The target is an ImmA/IrrE family metallo-endopeptidase from Mycetocola: MYDPHAHATDMGVKIVHRPIGKETGLWVPRYNAIFLRPGMTARHERSVLAHEVAHATLKHSATSRREEAAADQLAAYKLIDHDRLVSAFKWSRHIPEVALELWVTDHILRTYLRSPKWQDHP

The starting design is a 90-residue minibinder: MKIWEKIKSLAEDPQEAIMLYFIYIIKEAKRQGKSVKEVTKELVKEDGPSKEEIKELLEVAKDYLEIYKDFPKYAKAYQAMIEVFKELLQ

The two are predicted to dock like this:
Amino acid sequence: MYDPHAHATDMGVKIVHRPIGKETGLWVPRYNAIFLRPGMTARHERSVLAHEVAHATLKHSATSRREEAAADQLAAYKLIDHDRLVSAFKWSRHIPEVALELWVTDHILRTYLRSPKWQDHP
Amino acid sequence: MKIWEKIKSLAEDPQEAIMLYFIYIIKEAKRQGKSVKEVTKELVKEDGPSKEEIKELLEVAKDYLEIYKDFPKYAKAYQAMIEVFKELLQ
Repeated sequence: MYDPHAHATDMGVKIVHRPIGKETGLWVPRYNAIFLRPGMTARHERSVLAHEVAHATLKHSATSRREEAAADQLAAYKLIDHDRLVSAFKWSRHIPEVALELWVTDHILRTYLRSPKWQDHP
Repeated sequence: MKIWEKIKSLAEDPQEAIMLYFIYIIKEAKRQGKSVKEVTKELVKEDGPSKEEIKELLEVAKDYLEIYKDFPKYAKAYQAMIEVFKELLQ
């Protein structure tokens, strides 16, 4: 199971919980750090952190629409196990139920379902 | 018909449009029995995306190459697209 905290540690990226206004997470390349909003559920924080680690992995310097979309794609690719998604769909096609089972946000699951990996699946 | 314009009209946002365009190119190459490089060149010439749009396509393709590096089919396709976009920007 992908662990974005371990991944950030392996990259030498610091994780700092602090108030960041309306944002849930920020990749701050100047400080080689990710800022996370305090008080998120573990499930929500896992998806938010994976998104910010994706910015770091892709060496993004700003939060353009392109960079946000690419970070979502990489996070979804890392967070979602294809076989577990196929198994979950056998009993539910309701996005919130499947996202909860896979321990991701609805947004991450929708991102994966639109991705080339899922779209090319027979 | 301009496939790029059709995709932009159907997509929810510009980044989805780019993703769908890349998926279309890959599927069309398979359907025609042509290389991704050939189909990319043909479509970009026919569709005529602006120079600014080609720059964005290039940057997204570079990100996708890194994202999907462990899937050779996709990695090879994005590399081929990158080569075409670079040529068109020179």

The site is mostly helical and has two parts. One runs from the target's Leu58 past Arg66, Ala70, Gln73 and Leu74 to Tyr77. The other includes its Arg114, Pro116, Lys117, Gln119 and Asp120. The binder meets them with helices 2, 4 and 5 and nearby loops. Every structure here is a computed model of the pair, and every binding outcome is a prediction drawn from it. Each mutant is made from, and compared with, the best design so far, called the working design.

## E12R

The binder's Glu12, in a loop, forms a salt bridge with the target's Arg114. What happens when E12R reverses its charge?

Predicted affinity holds about level, and the swap is not kept. Arg12 now sits near the like charge of Arg114, so the original bridge probably contributes little, as is common for ion pairs open to water.

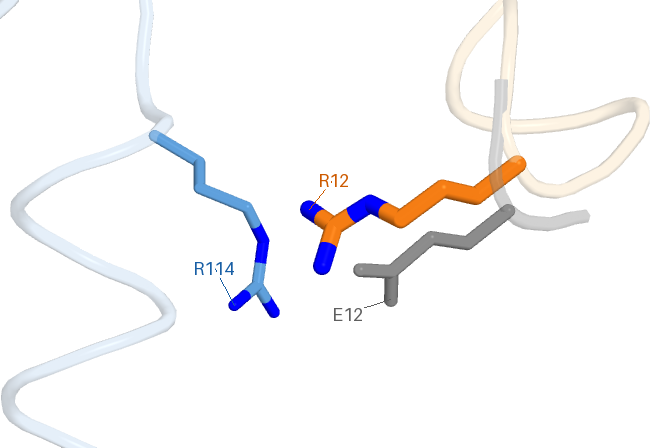
E12R beside Arg114, with the old side chain in gray, the new one in orange and the target in blue. Here and below, any dashes link polar atoms that lie close in one sampled model; the text goes by what most predictions agree on, which may be fewer bonds.

## I67H

On binder helix 4, Ile67 rests against the target's Leu58, Ala70, Gln73 and Leu74. How does histidine fare there?

The mutant is inferior by the score. The model cannot place it reliably, but a polar ring plausibly suits this largely nonpolar patch less well than isoleucine does.

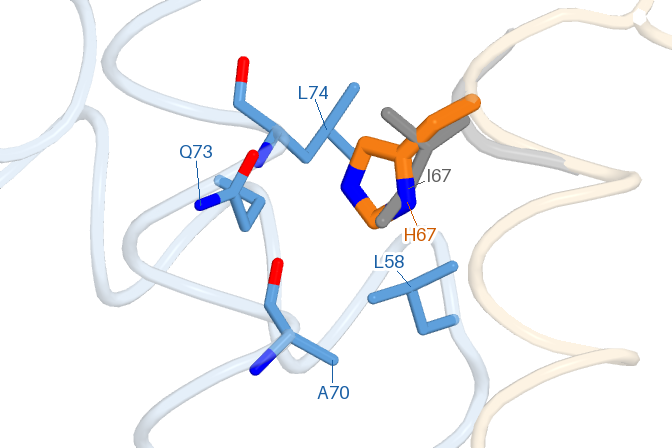
I67H among the target's Leu58, Ala70, Gln73 and Leu74.

## V60T+E66Q

In the same helix, the binder's Val60 touches the target's Arg66, and the binder's Glu66 touches the target's Leu58. What does V60T+E66Q do?

Predicted affinity is essentially unchanged, and neither swap is kept. Thr60 only grazes Arg66, while Gln66 still lies against Leu58. Both swaps roughly preserve shape, which may be why they are tolerated.

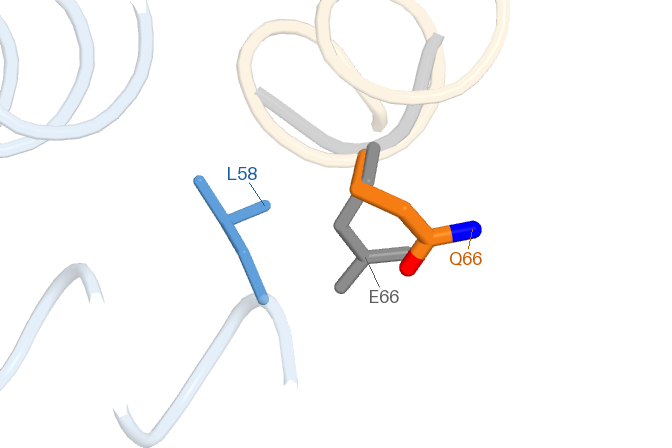
E66Q next to the target's Leu58.

## K30R+F71V

Lys30, on binder helix 2, has no lasting contact with the target, while the binder's loop residue Phe71 leans on the target's Lys117. Where does K30R+F71V lead?

Predicted affinity increases, and this becomes the working design. Arg30 forms a salt bridge with the target's Asp120, and Val71 settles against its Tyr77. Nearby contacts shift, with the binder's Tyr64 meeting the target's Pro116 as the binder's Tyr74 leaves it. Arginine's reach may help, but this mutant cannot divide the credit between the swaps.

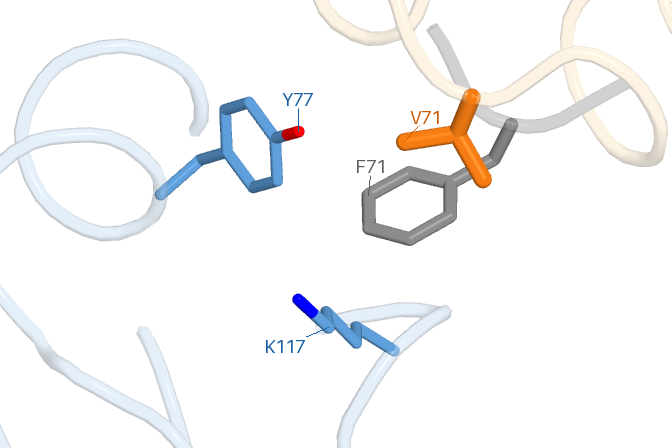
F71V with the target's Tyr77 and Lys117.

## Y74R

Tyr74, on binder helix 5, lies against the target's Lys117 and Asp120 and hydrogen bonds to the latter. What if it becomes arginine?

Predicted affinity decreases sharply, and no dependable bound arrangement emerges. Arginine could in principle pair with Asp120, but it removes the aromatic ring and brings positive charge toward Lys117, and either might be costly.

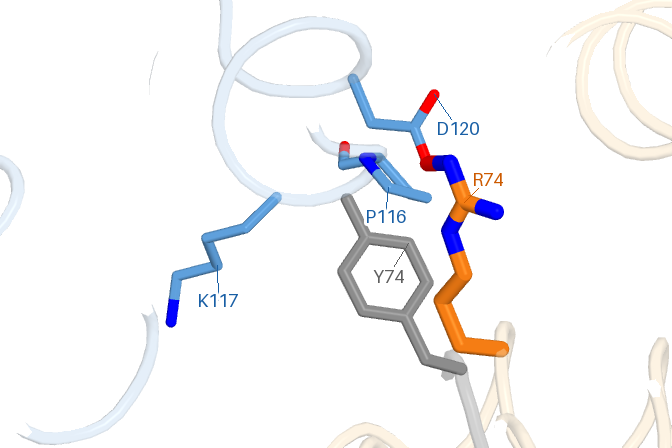
Y74R with the target's Pro116, Lys117 and Asp120.

## E56D+Y68W

On binder helix 4, Glu56 just brushes the target's Arg66. The binder's Tyr68 hydrogen bonds to the target's Gln73 and nestles against its Tyr77 and Pro116. How does E56D+Y68W compare?

It is far inferior by the score, and its position on the target is uncertain. Tryptophan may be too bulky for the tyrosine's space, though the swap at 56 could share the blame.

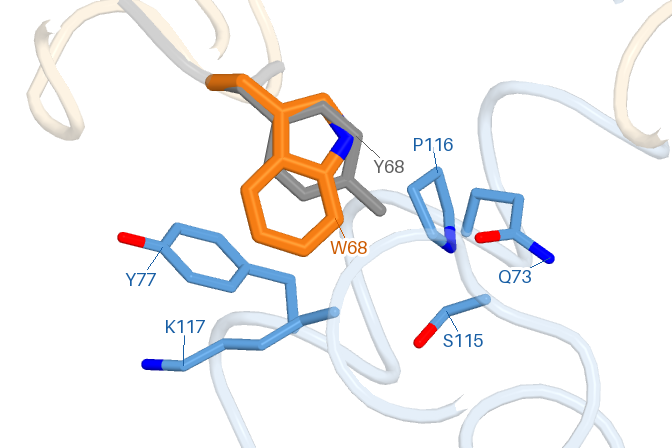
Y68W with the target's Gln73, Tyr77, Pro116 and Lys117.

## Q15E+I23F

On binder helix 2, Gln15 contacts the target's Arg66 and Ala69, and Ile23 contacts the target's Pro116. What follows from Q15E+I23F?

A large decrease in predicted affinity follows, with no trustworthy model of the contacts. Glutamate would seem a natural partner for arginine, so crowding by phenylalanine is a tempting explanation, but neither swap is tested alone.

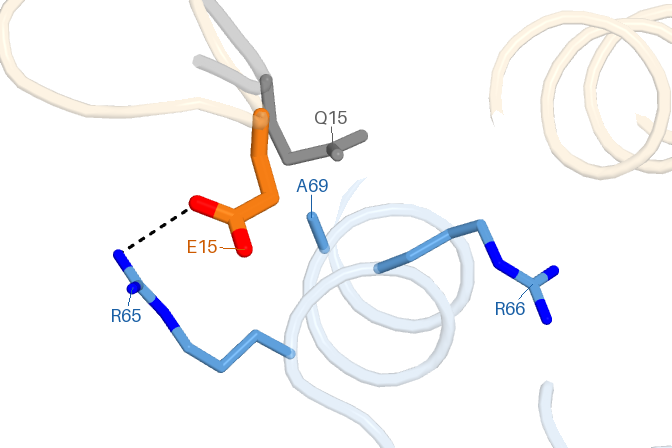
Q15E near the target's Arg65, Arg66 and Ala69.

## Y64F

The binder's Tyr64, on helix 4, presses against the target's Gln73 and Pro116. Y64F removes only its hydroxyl. Does that matter?

It does: predicted affinity decreases. Phe64 keeps the same partners, but the binder's Met19 leaves the target's Arg114, Pro116 and Gln119 for Gln73. The hydroxyl may therefore help organize the packing around it.

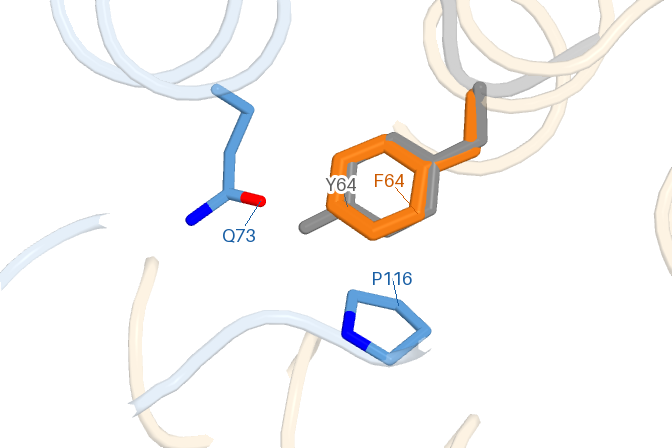
Y64F with the target's Gln73 and Pro116.

## Y68M+Y78Q

The binder's Tyr68 engages the target's Gln73, Tyr77 and Pro116, while Tyr78, on binder helix 5, only skims that proline. What happens when both rings give way to flexible chains?

By the score, the mutant is far inferior, and its placement is unresolved. Methionine has neither the flat face nor the hydroxyl of Tyr68, a likely cost, although losing Tyr78 might also disturb the binder's own packing.

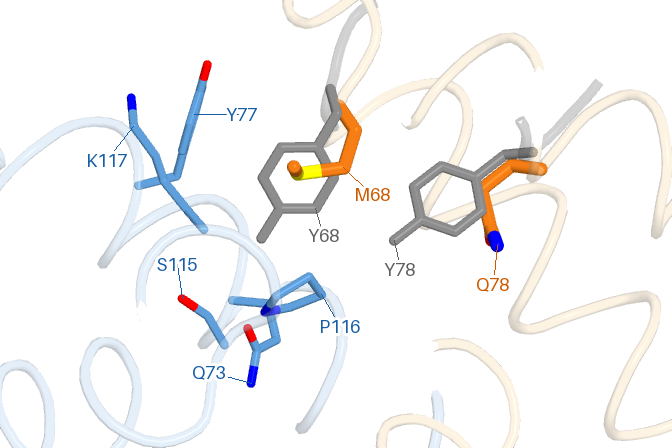
Y68M+Y78Q with the target's Gln73, Tyr77, Pro116 and Lys117.

## I67W

In the working design, the binder's Ile67 touches the target's Ala70 and Leu74. What does tryptophan's larger surface bring?

Predicted affinity decreases steeply, and the model finds no convincing fit. Taken with the histidine mutant, this suggests that the patch prefers a compact aliphatic side chain to a rigid ring.

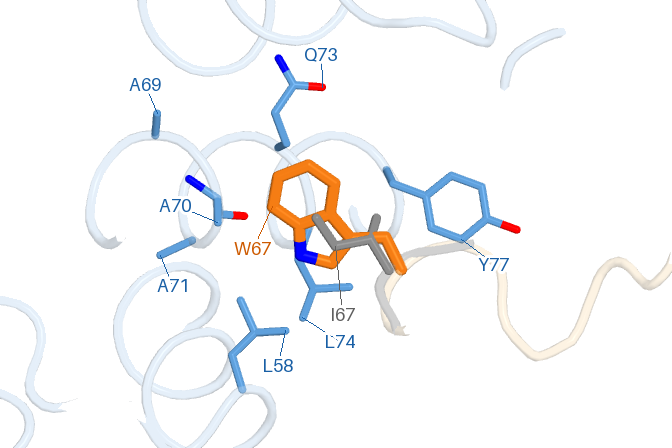
I67W amid the target's Leu58, Ala70, Gln73, Leu74 and Tyr77.

## R30L

The binder's Arg30 pairs with the target's Asp120. How does the design respond to an uncharged leucine there?

It is inferior by the score. Leu30 makes no consistent contact with the target, and the binder's Met19 loses touch with the target's Gln119. This supports the idea that the bridge to Asp120 is useful, although it says nothing about Val71's share in the earlier gain.

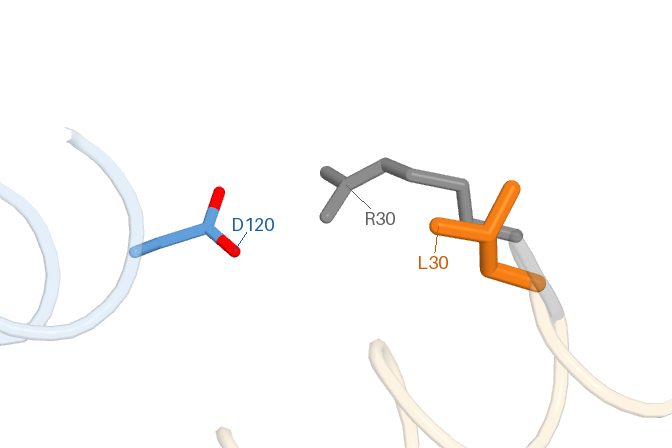
R30L with the target's Asp120.

## F22E

Phe22 sits on binder helix 2 without a regular partner on the target. Does turning it into glutamate make a difference?

Predicted affinity increases, and F22E joins the working design. Glu22 has no regular partner either. Elsewhere, the binder's Leu20 reaches the target's Gln119, and the binder's Tyr68 meets the target's Lys117 and hydrogen bonds to its backbone, while the binder's Ile67 leaves the target's Ala70. The effect seems indirect, and the contacts do not reveal its cause.

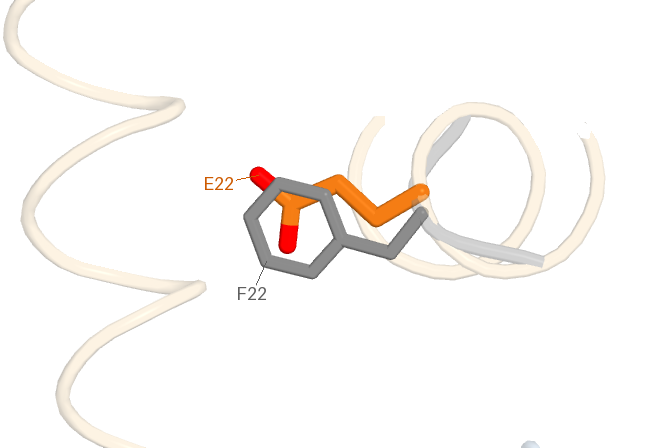
F22E, with no target residue near enough to be drawn.

## E12D+I23P

The binder's Glu12 lies against the target's Arg114 and pairs with its charge. The binder's Ile23 now touches the target's Pro116, Gln119 and Asp120. What comes of E12D+I23P?

The mutant is far inferior by the score and cannot be positioned with confidence. Proline is the likelier cause, since it disrupts helices and position 12 has already tolerated a charge reversal, but the swaps are not separated.

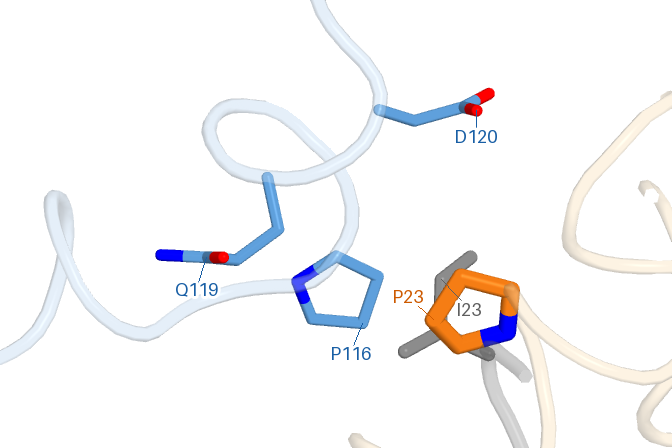
I23P with the target's Pro116, Gln119 and Asp120.

## V60T

The binder's Val60 still rests on the target's Arg66. What does V60T do on its own?

Predicted affinity stays about the same, so valine remains. Thr60 again makes only glancing contact. The binder's Glu56 gains a salt bridge to the target's Arg66, while the binder's Asp13 loses its bridge to the target's Arg114, and such shifts may offset one another.

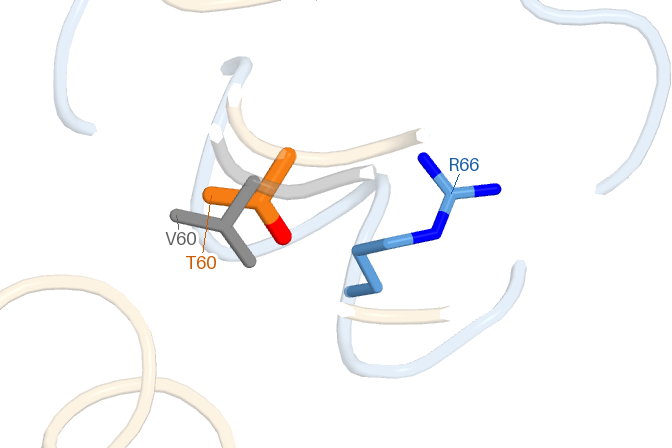
V60T beside the target's Arg66.

## M19N

Met19, on binder helix 2, stretches along the target's Arg114, Ser115 and Pro116. How does the shorter, polar asparagine compare?

Predicted affinity decreases. Asn19 hydrogen bonds to the backbone of Arg114 but gives up methionine's packing, and the binder's Leu20 and Ile23 lose the target's Gln119 and Asp120, respectively. The new bond, even with some contacts regained on helix 4, apparently cannot replace that nonpolar coverage.

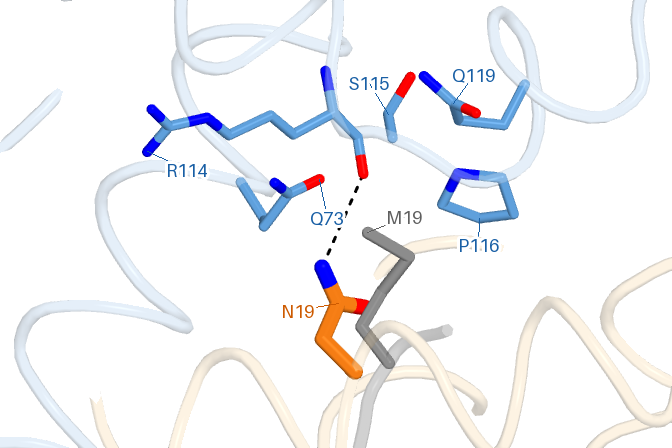
M19N with the target's Arg114, Ser115, Pro116 and Gln119.

## Q15L

The binder's Gln15 lies against the target's Arg66 and Ala69. What happens when leucine takes its place?

Predicted affinity increases greatly, and Q15L is carried into the working design. Leu15 rests against the target's Arg65 and Arg66. The binder's Lys27 also reaches the target's Asp120, and the binder's Ile67 recovers the target's Ala70. Arginine has a hydrocarbon stem beneath its charged tip, and leucine probably covers such stems without the cost of stripping water from an amide.

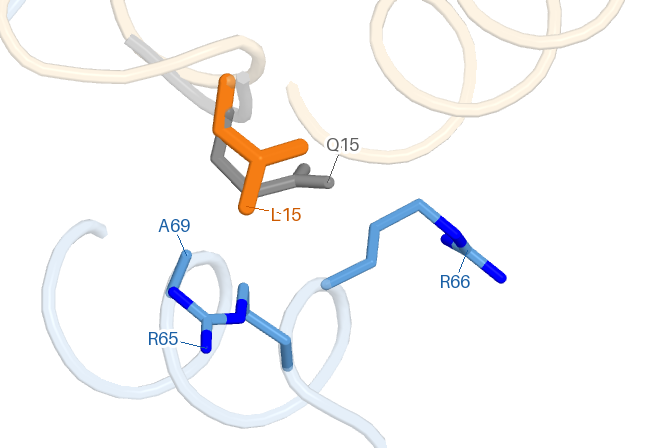
Q15L with the target's Arg65, Arg66 and Ala69.

## K27A+Y68G

Lys27, on binder helix 2, touches the target's Asp120 and hydrogen bonds to the backbone of its Gln119. The binder's Tyr68 contacts the target's Tyr77, Pro116 and Lys117, bonding to the backbone of the last. What results from trimming both with K27A+Y68G?

The result is far inferior by the score, with no reliable complex to inspect. Both swaps remove groups that meet the target, and glycine may also loosen helix 4, so either could be responsible.

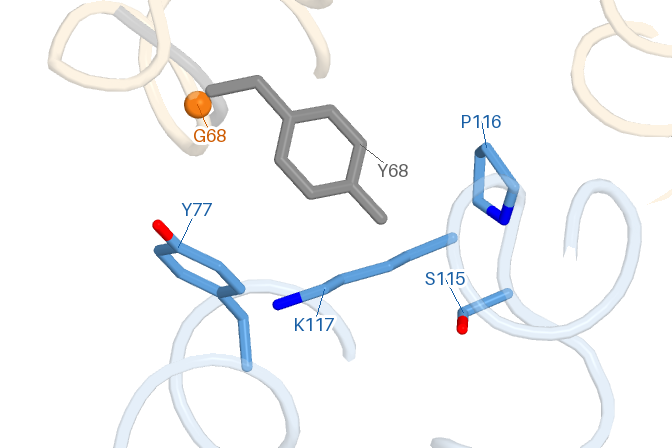
Y68G with the target's Tyr77, Ser115, Pro116 and Lys117.

## V60Y

By now the binder's Val60 only grazes the target's Arg66. How does the longer tyrosine fare?

Predicted affinity decreases markedly. Tyr60 finds no stable contact with the target, and the binder's Lys27 no longer lies against the target's Asp120. These changes hardly explain so large a loss, though the tolerance for threonine suggests that the position suits a small side chain.

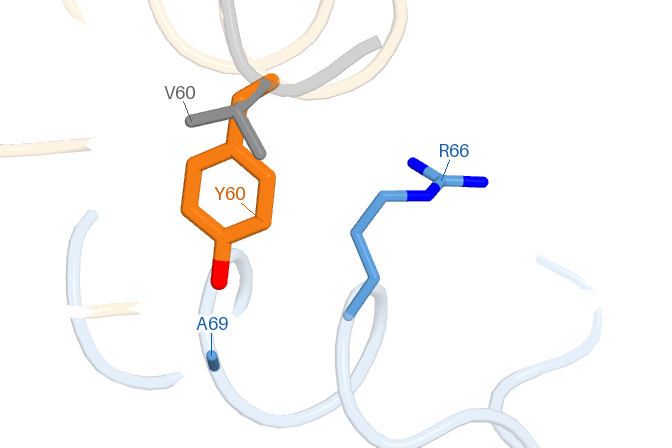
V60Y near the target's Arg66 and Ala69.

## M19K

The binder's Met19 now covers the target's Arg114, Ser115, Pro116 and Gln119. What does lysine, similar in length but charged, do here?

This mutant is far inferior by the score. Lys19 holds no persistent contact, and the binder's Asp13 trades the target's Arg114 for Arg65. As with asparagine, the likely problem is lost nonpolar packing, perhaps compounded here by repulsion from Arg114.

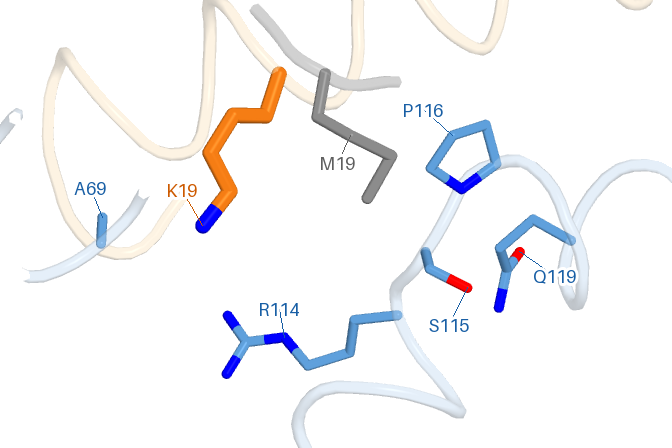
M19K with the target's Arg114, Ser115, Pro116 and Gln119.

## The resulting design

The best design overall carries Q15L+F22E+K30R+F71V, and its predicted affinity is far higher than the starting design's. Its interface is modeled with confidence, and its sequence is: MKIWEKIKSLAEDPLEAIMLYEIYIIKEARRQGKSVKEVTKELVKEDGPSKEEIKELLEVAKDYLEIYKDVPKYAKAYQAMIEVFKELLQ

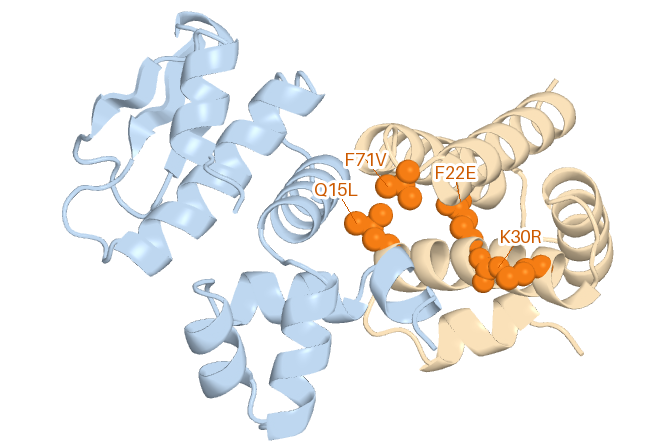
The final complex, with the target in pale blue, the binder in pale orange and side chains that differ from the start as orange spheres.

So what does this target want from a binder? The predictions favor nonpolar side chains of well-matched size: leucine at binder position 15 against the target's Arg65 and Arg66, methionine at 19 and isoleucine at 23 around its Pro116, and isoleucine at 67 on its Ala70 and Leu74. They also favor keeping the binder's tyrosines at 64, 68 and 74, which together span the target's Gln73, Tyr77, Pro116, Lys117 and Asp120. The evidence for positions 23 and 68, and for valine at 71, comes only from paired swaps.

Charge appears to help selectively. The predictions favor arginine at binder position 30, facing the target's Asp120, and glutamate over phenylalanine at 22, for no clear structural reason. The binder's Glu12, Asp13 and Glu16 pair with the target's Arg114, and the binder's Asp63 with the target's Arg66, though the bridge from position 12 looks dispensable. The predictions weigh against polar or charged residues at 19, rings at 60 or 67, replacing the interface tyrosines and, less certainly, proline or glycine within the contacting helices.